# Fitting a minibinder to a DUF3293 protein

A lone tryptophan marked the site, set in a helical stretch among tyrosines, a methionine and a leucine. Nearby lay strands and loops rich in aspartate and glutamate. The target was a DUF3293 domain-containing protein from Sphaerotilaceae, and its designed partner was a helical minibinder of 90 residues.

Target sequence: MPQSNLASQVIAEAVSLMRAQAFPLFTFALYFDHESEALSVCADTEENSSQTVTAINQYNAKHFHRYVAEGDIQMAKLWQANLGRSLSLGDFSMVNLARTPASGVAQSDEFFLSLVHSVIAHEATILALSPTPERVVFACSGMTDEVAFVWSADGGTHT

Starting binder: MEELLRILKRAYYSLRHAKNKTIDELEEFVERVEREFDLDDLPELKQFFNEMQEILEGAEDTGEDIEDVVNHFRIFLKHLIRFLKREIRR

Predicted structure:
Amino acid sequence: MPQSNLASQVIAEAVSLMRAQAFPLFTFALYFDHESEALSVCADTEENSSQTVTAINQYNAKHFHRYVAEGDIQMAKLWQANLGRSLSLGDFSMVNLARTPASGVAQSDEFFLSLVHSVIAHEATILALSPTPERVVFACSGMTDEVAFVWSADGGTHT
Amino acid sequence: MEELLRILKRAYYSLRHAKNKTIDELEEFVERVEREFDLDDLPELKQFFNEMQEILEGAEDTGEDIEDVVNHFRIFLKHLIRFLKREIRR
């Protein structure tokens, strides 16, 4: 079976699970766990994204001010505020919502591009889950990062 | 540094549901990483690990709930992972 078939299967399963729960989708991620070689979906709500960012920014502010006071600009940069939605998959409200082994795949540019294509092919079905489809953001793993691709269905040309 | 990054990512995800962890287990993790990796090569790594030890020590002193300790630890791991990704790309 083609590798894109595994991605389509896990996306369809995750959509089914989210639809059954009336999950108010805000961010949809196709996650490839490089170490275990498994493919899964992580999904977040706007409420959880906002709570995550708020909590992180409160924690970060203390460290940012400390490192600035110490004159350590490199460390201070790591504690900057997040001014957007959460893209930290491990903090999403649904982590590994649907999961399938993908052992032995060549972890190549072509493989990760095929994952992005699979999400794009399901955009309409995924958007239908959201009360605010125009605000949904998609994410996908890359060769070295768990979030390497981030996009919206219309490419962000609307304000 | 790639091996350290993988170990830290595994910890970050496995600690998401923290109820079966103890402060002693977190301390053992930090101490093991400090033994297995030469943190002196990057002074920022040493700073991160000193901060993690302070989080754990402070929690013991105050009796902080293990779920809160793990959440603070996971936030710190997230920043350390981001730092290592930047260093690997340099």

Every structure and every effect on binding came from computation, and none was measured.

At the outset, the binder's helix 1 faced the target around G90, V95 and E146, its helix 3 met M75 and L78, and its helix 4 lay across I56, Y59 and W79. All substitutions were made in the binder, and each mutant was compared with the baseline, meaning the best design up to that point.

## 1. Position 79

H to N at position 79, in helix 4, was predicted to strengthen binding. The histidine had packed on the target's W79 and hydrogen-bonded to N60 and the backbone of L78. The smaller asparagine kept the W79 and N60 contacts but gave up the backbone bond. A compact amide may have fitted better here, though the local contacts did not explain the gain. This mutant became the baseline.

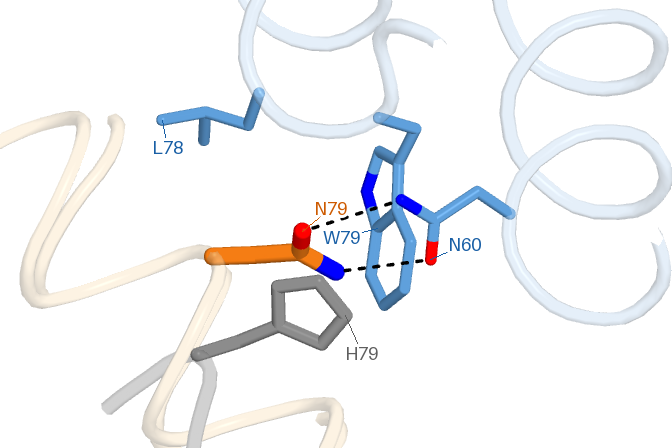
H to N at position 79 beside the target's N60, L78 and W79, with the old side chain gray, the new one orange and target residues blue. The close-ups each come from a single predicted structure, whose polar contacts are dashed; the text counts only contacts that most of the models share.

## 2. Positions 78 and 86

K to Q at position 78 with R to L at position 86 came out behind in the prediction. The binder's K78 had packed on the target's I56 and hydrogen-bonded to S88, whereas glutamine hardly reached either. Position 86, also in helix 4, had only grazed the target. Losing the lysine was therefore the likelier cause, although the pair was not separated.

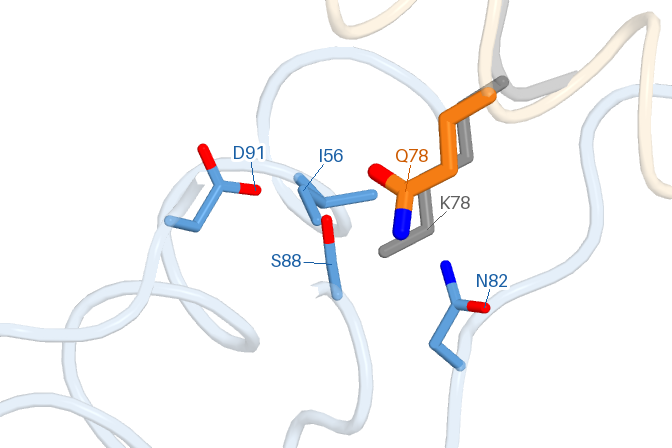
K to Q at position 78, with the target's I56, N82, S88 and D91.

## 3. Positions 10 and 48

Predicted binding was unchanged by R to L at position 10 with F to Y at position 48. In helix 1, leucine still packed on the target's E35 but could not keep the arginine's salt bridge. In helix 3, tyrosine held on to the target's M75 and L78 while losing W79. Other binder residues gained packing nearby, perhaps in compensation, and the baseline stood.

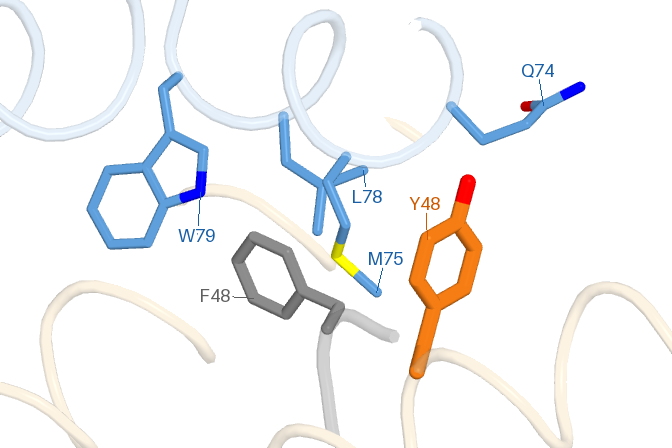
F to Y at position 48, near the target's Q74, M75, L78 and W79.

## 4. Position 72

H to E at position 72 was predicted to be tolerated. Like the histidine, this helix 4 glutamate packed on the target's Y59, and it added a hydrogen bond there. Meanwhile the binder's K9 lost its links to the target's T144 and D145. The new bond brought no net benefit, and histidine stayed.

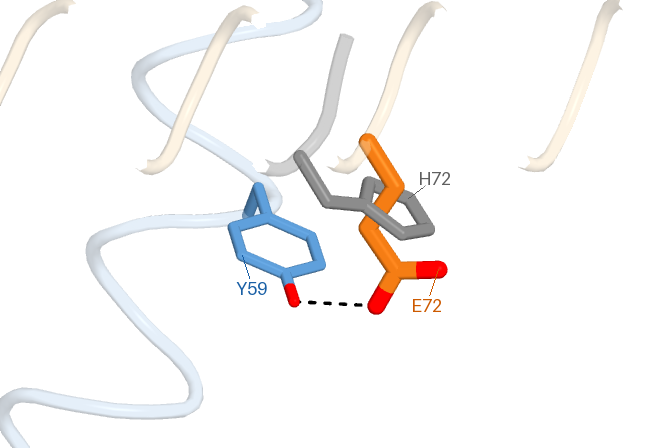
H to E at position 72, next to the target's Y59.

## 5. Positions 55 and 85

I to V at position 55 with K to R at position 85 made no real difference to predicted binding. Either side chain at position 55, in helix 3, merely brushed the target's Y59. In helix 4, arginine reproduced the lysine's salt bridge with the target's D145, so either positive group seemed to serve. Neither substitution was kept.

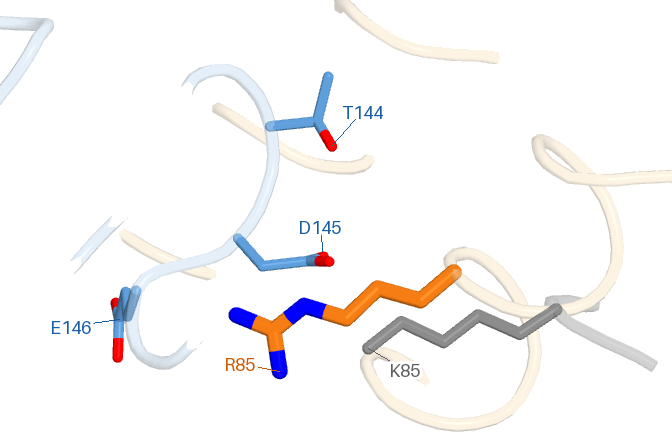
K to R at position 85, with the target's T144, D145 and E146.

## 6. Positions 9 and 47

K to R at position 9 with Q to N at position 47 was predicted to be harmless. Arginine, in helix 1, preserved the hydrogen bond to the target's T144 backbone and the salt bridge with D145, adding some packing. The shorter amide in helix 3 traded contacts with the target's Y67 and M75 for a hydrogen bond to Q74. With no advantage, the mutant was set aside.

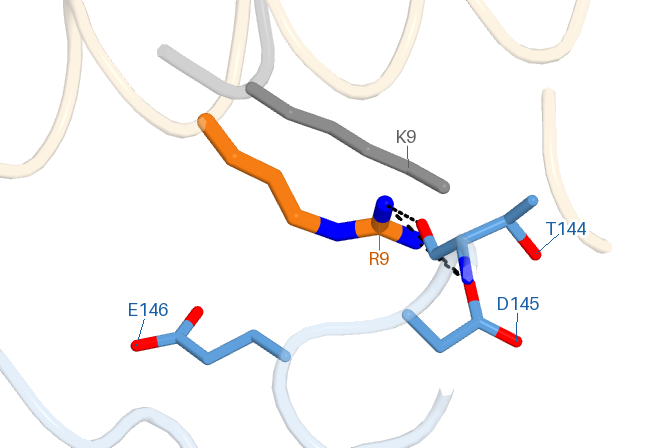
K to R at position 9, beside the target's T144, D145 and E146.

## 7. Positions 78 and 83

The prediction showed weaker binding for K to I at position 78 with F to I at position 83, both in helix 4. Isoleucine at 78 scarcely met the target's I56 or S88, while isoleucine at 83 still packed on the target's L78. Polar and nonpolar replacements for the lysine had now both lost its contacts. That suggested a need for its length and charged tip, though each time a second substitution could have contributed.

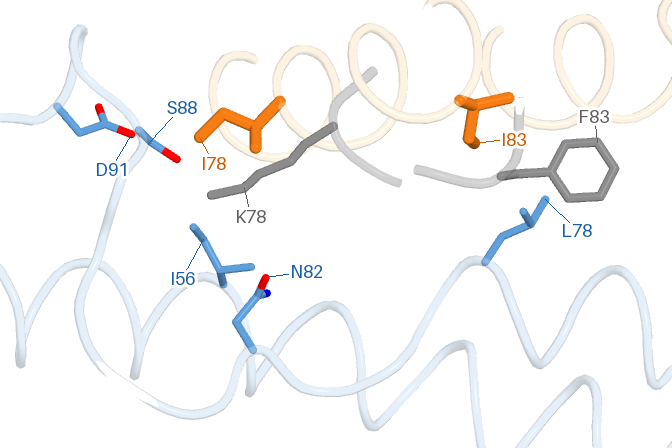
K to I at position 78 and F to I at position 83, with the target's I56, L78, S88 and D91.

## 8. Positions 82 and 83

R to Q at position 82 with F to L at position 83 was predicted to be damaging. The binder's R82 had packed on the target's Q80 and hydrogen-bonded to the backbone of L78, Q80 and A81. An arginine tip can serve several carbonyls at once, whereas the glutamine bonded only to the target's N82. Leucine also lost the phenylalanine's firm packing on the target's L78, so either change could have mattered.

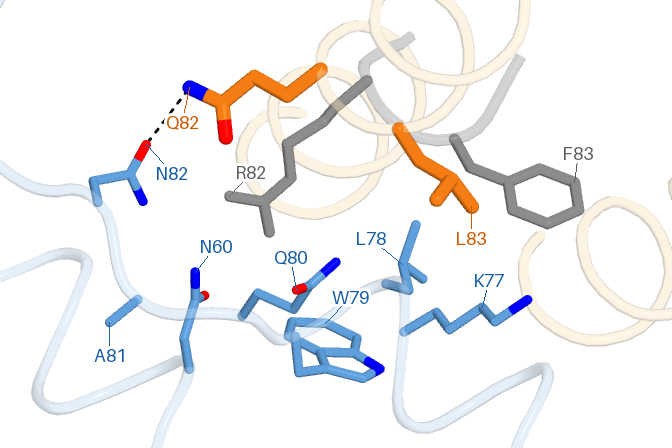
R to Q at position 82 and F to L at position 83, along the target's K77 to N82.

## 9. Positions 9 and 51

K to Q at position 9 with E to Y at position 51 came out far ahead in the prediction. Glutamine gave up the salt bridge with the target's D145 and the bond to T144, but hydrogen-bonded to D145 and the backbone of E146, on which it also packed. In helix 3, glutamate had made polar links to the target's R66 and Y67. Tyrosine instead packed on M75 and W79, nonpolar surfaces well suited to a ring. The credit could not be divided from this mutant alone, and both substitutions entered the baseline.

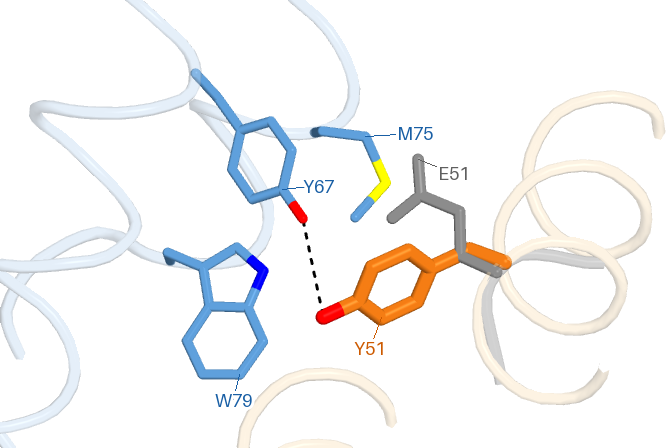
E to Y at position 51, with the old binder laid onto the new pose, near the target's Y67, M75 and W79.

## 10. Position 5

Predicted binding was sharply reduced by L to A at position 5. This helix 1 leucine had packed on the target's D145, and alanine made no lasting contact. The binder's Q9, a turn away, also lost its hydrogen bonds to D145 and E146. The leucine's bulk probably seated the helix against this loop, so it was retained.

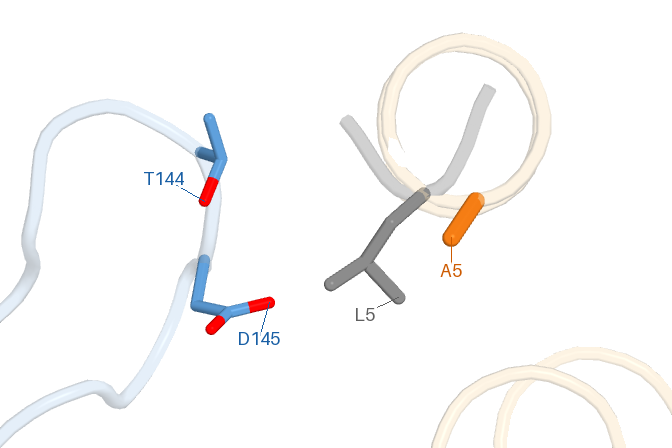
L to A at position 5, facing the target's T144 and D145.

## 11. Positions 10 and 13

R to K at position 10 with Y to R at position 13 was predicted to be advantageous. Lysine kept the salt bridge with the target's D33 and the packing on E35. The tyrosine, also in helix 1, had touched the target's V95 and hydrogen-bonded to N96. Arginine instead packed on Y31, L89 and G90, hydrogen-bonded to Y31, and formed salt bridges with D33 and E146. A long, positive side chain seemed well matched to this acidic patch. Both substitutions were carried forward.

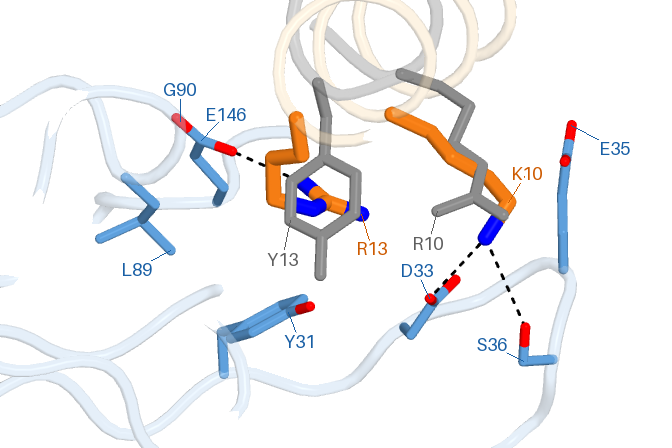
Y to R at position 13 and R to K at position 10, with the target's Y31, D33, E35, L89, G90 and E146.

## 12. Position 51

On its own, Y to L at position 51 was predicted to be harmful. In the current baseline, the tyrosine packed on the target's M75 and hydrogen-bonded to Y67. Leucine made only glancing contact with both. Hydrophobicity alone was apparently not enough without the ring's reach, and tyrosine remained.

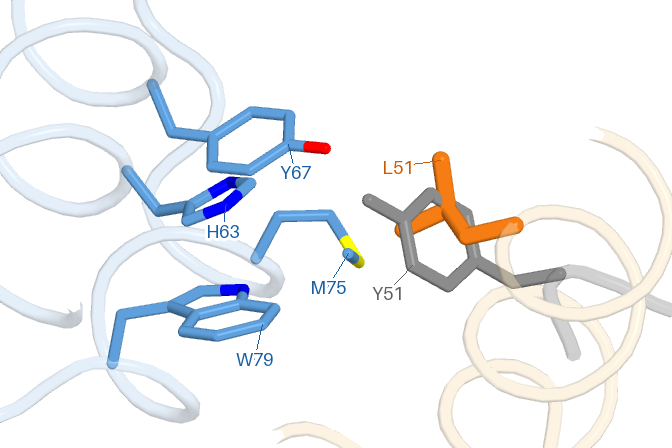
Y to L at position 51, among the target's H63, Y67, M75 and W79.

## 13. Positions 44 and 75

E to P at position 44 with I to V at position 75 left predicted binding where it was. Position 44, in helix 3, only skimmed the target's Q74 with either residue. In helix 4, valine packed on the target's I56, Y59 and W79 just as isoleucine had, so a slightly smaller branched side chain appeared sufficient. The baseline did not change.

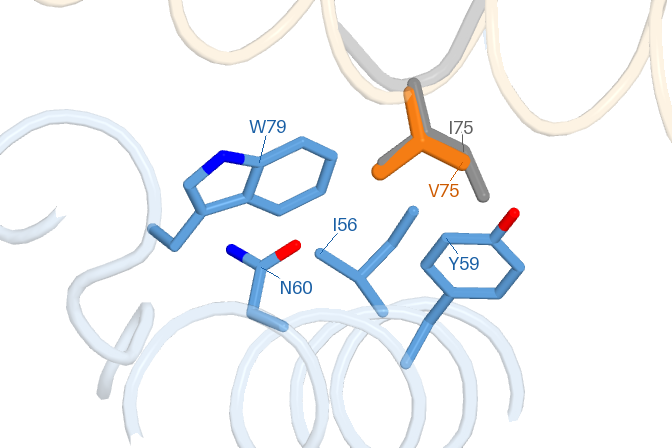
I to V at position 75, against the target's I56, Y59, N60 and W79.

## 14. Positions 75 and 80

I to V at position 75 with L to N at position 80 fell far behind in the prediction. Valine lost touch with the target's W79 this time, but its earlier tolerance pointed toward position 80. That helix 4 leucine had hardly met the target's L78, so its direct contacts could not explain the drop. It may have supported the binder's own helical packing, a job asparagine does poorly. Consistent with that, the binder's F48 and Y51 lost contacts with the target's M75 and Y67, respectively.

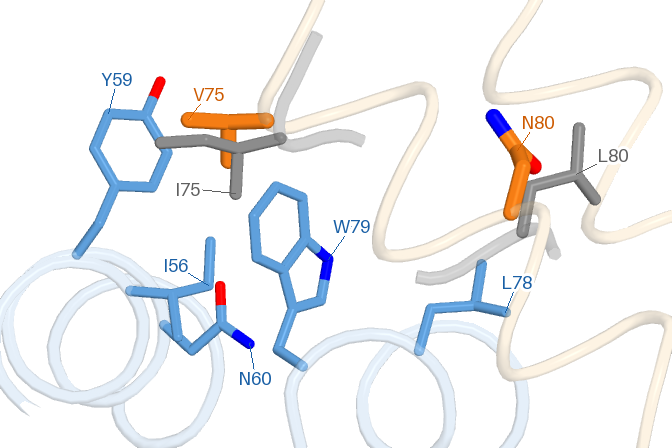
I to V at position 75 and L to N at position 80, with the target's I56, Y59, L78 and W79.

## 15. Positions 10 and 51

K to R at position 10 with Y to E at position 51 was predicted to weaken binding. Arginine kept the lysine's contacts and added a salt bridge with the target's E35. Glutamate regained its salt bridge with the target's R66 and still hydrogen-bonded to Y67, but did not pack on M75. As with leucine at this position, the missing ring was the likely cost, and the mutant was dropped.

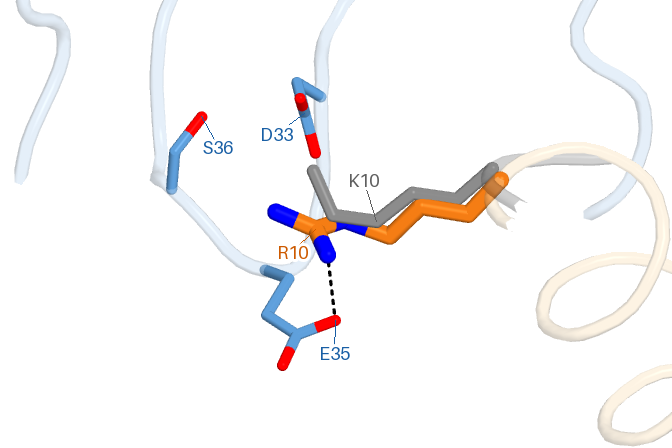
K to R at position 10, near the target's D33, E35 and S36.

## 16. Position 2

E to Y at position 2 had no appreciable effect on predicted binding. Both residues packed on the target's T144 from the start of helix 1. The ring found no additional partner, and glutamate stayed.

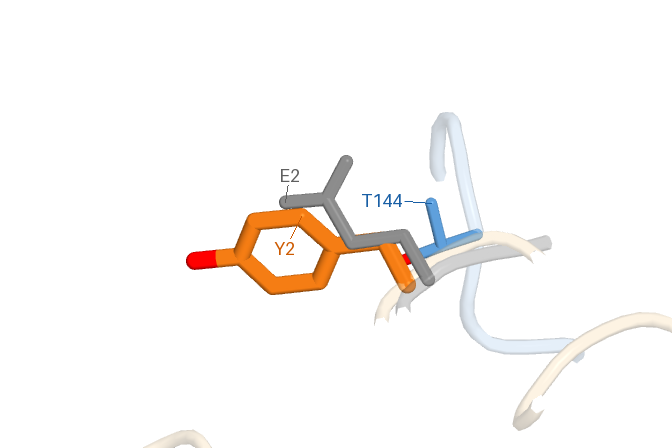
E to Y at position 2, beside the target's T144.

## 17. Position 10

Taken alone, K to R at position 10 was predicted to be neutral, despite the added salt bridge with the target's E35. Lysine was kept. This result implicated the glutamate at position 51 in mutant 15's loss, and the arginine at position 13 in mutant 11's gain.

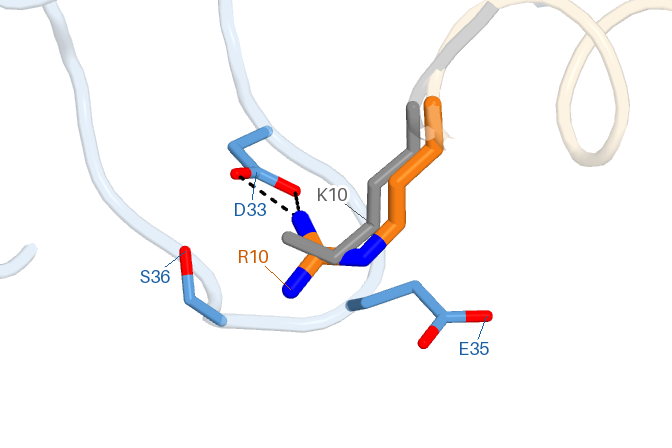
K to R at position 10 as a single substitution, with the target's D33, E35 and S36.

## What the predictions favored

The best design was mutant 11, which came out far ahead of the start, with a confidently predicted interface. It carried K to Q at position 9, R to K at position 10, Y to R at position 13, E to Y at position 51 and H to N at position 79.

Final binder: MEELLRILQKAYRSLRHAKNKTIDELEEFVERVEREFDLDDLPELKQFFNYMQEILEGAEDTGEDIEDVVNHFRIFLKNLIRFLKREIRR

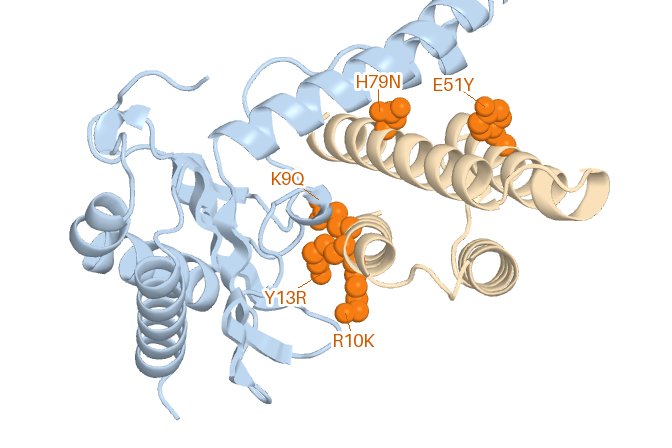
The whole final complex, with the target pale blue, the binder pale orange and side chains that differ from the start as orange spheres.

Along helix 1, the predictions favored arginine at position 13, reaching the target's D33 and E146, and leucine at position 5 against the T144 and D145 loop. The binder's Q9 hydrogen-bonded to that loop, though its benefit was never isolated. Either lysine or arginine served at position 10.

On the target's helical face, they favored tyrosine at position 51 against M75 and Y67, a branched nonpolar residue at position 75, and asparagine over histidine at position 79, beside the target's N60. Paired substitutions also argued for keeping the binder's long, positive K78 and R82, which reached the target's S88 and the backbone around Q80, and perhaps its F83.

The changes to avoid were shrinking the binder's L5, replacing Y51 with leucine or glutamate, shortening K78 or R82, and probably making L80 polar. An extra hydrogen bond or salt bridge did not by itself improve predicted binding. The favored side chains generally combined polar bonds with close packing on the target.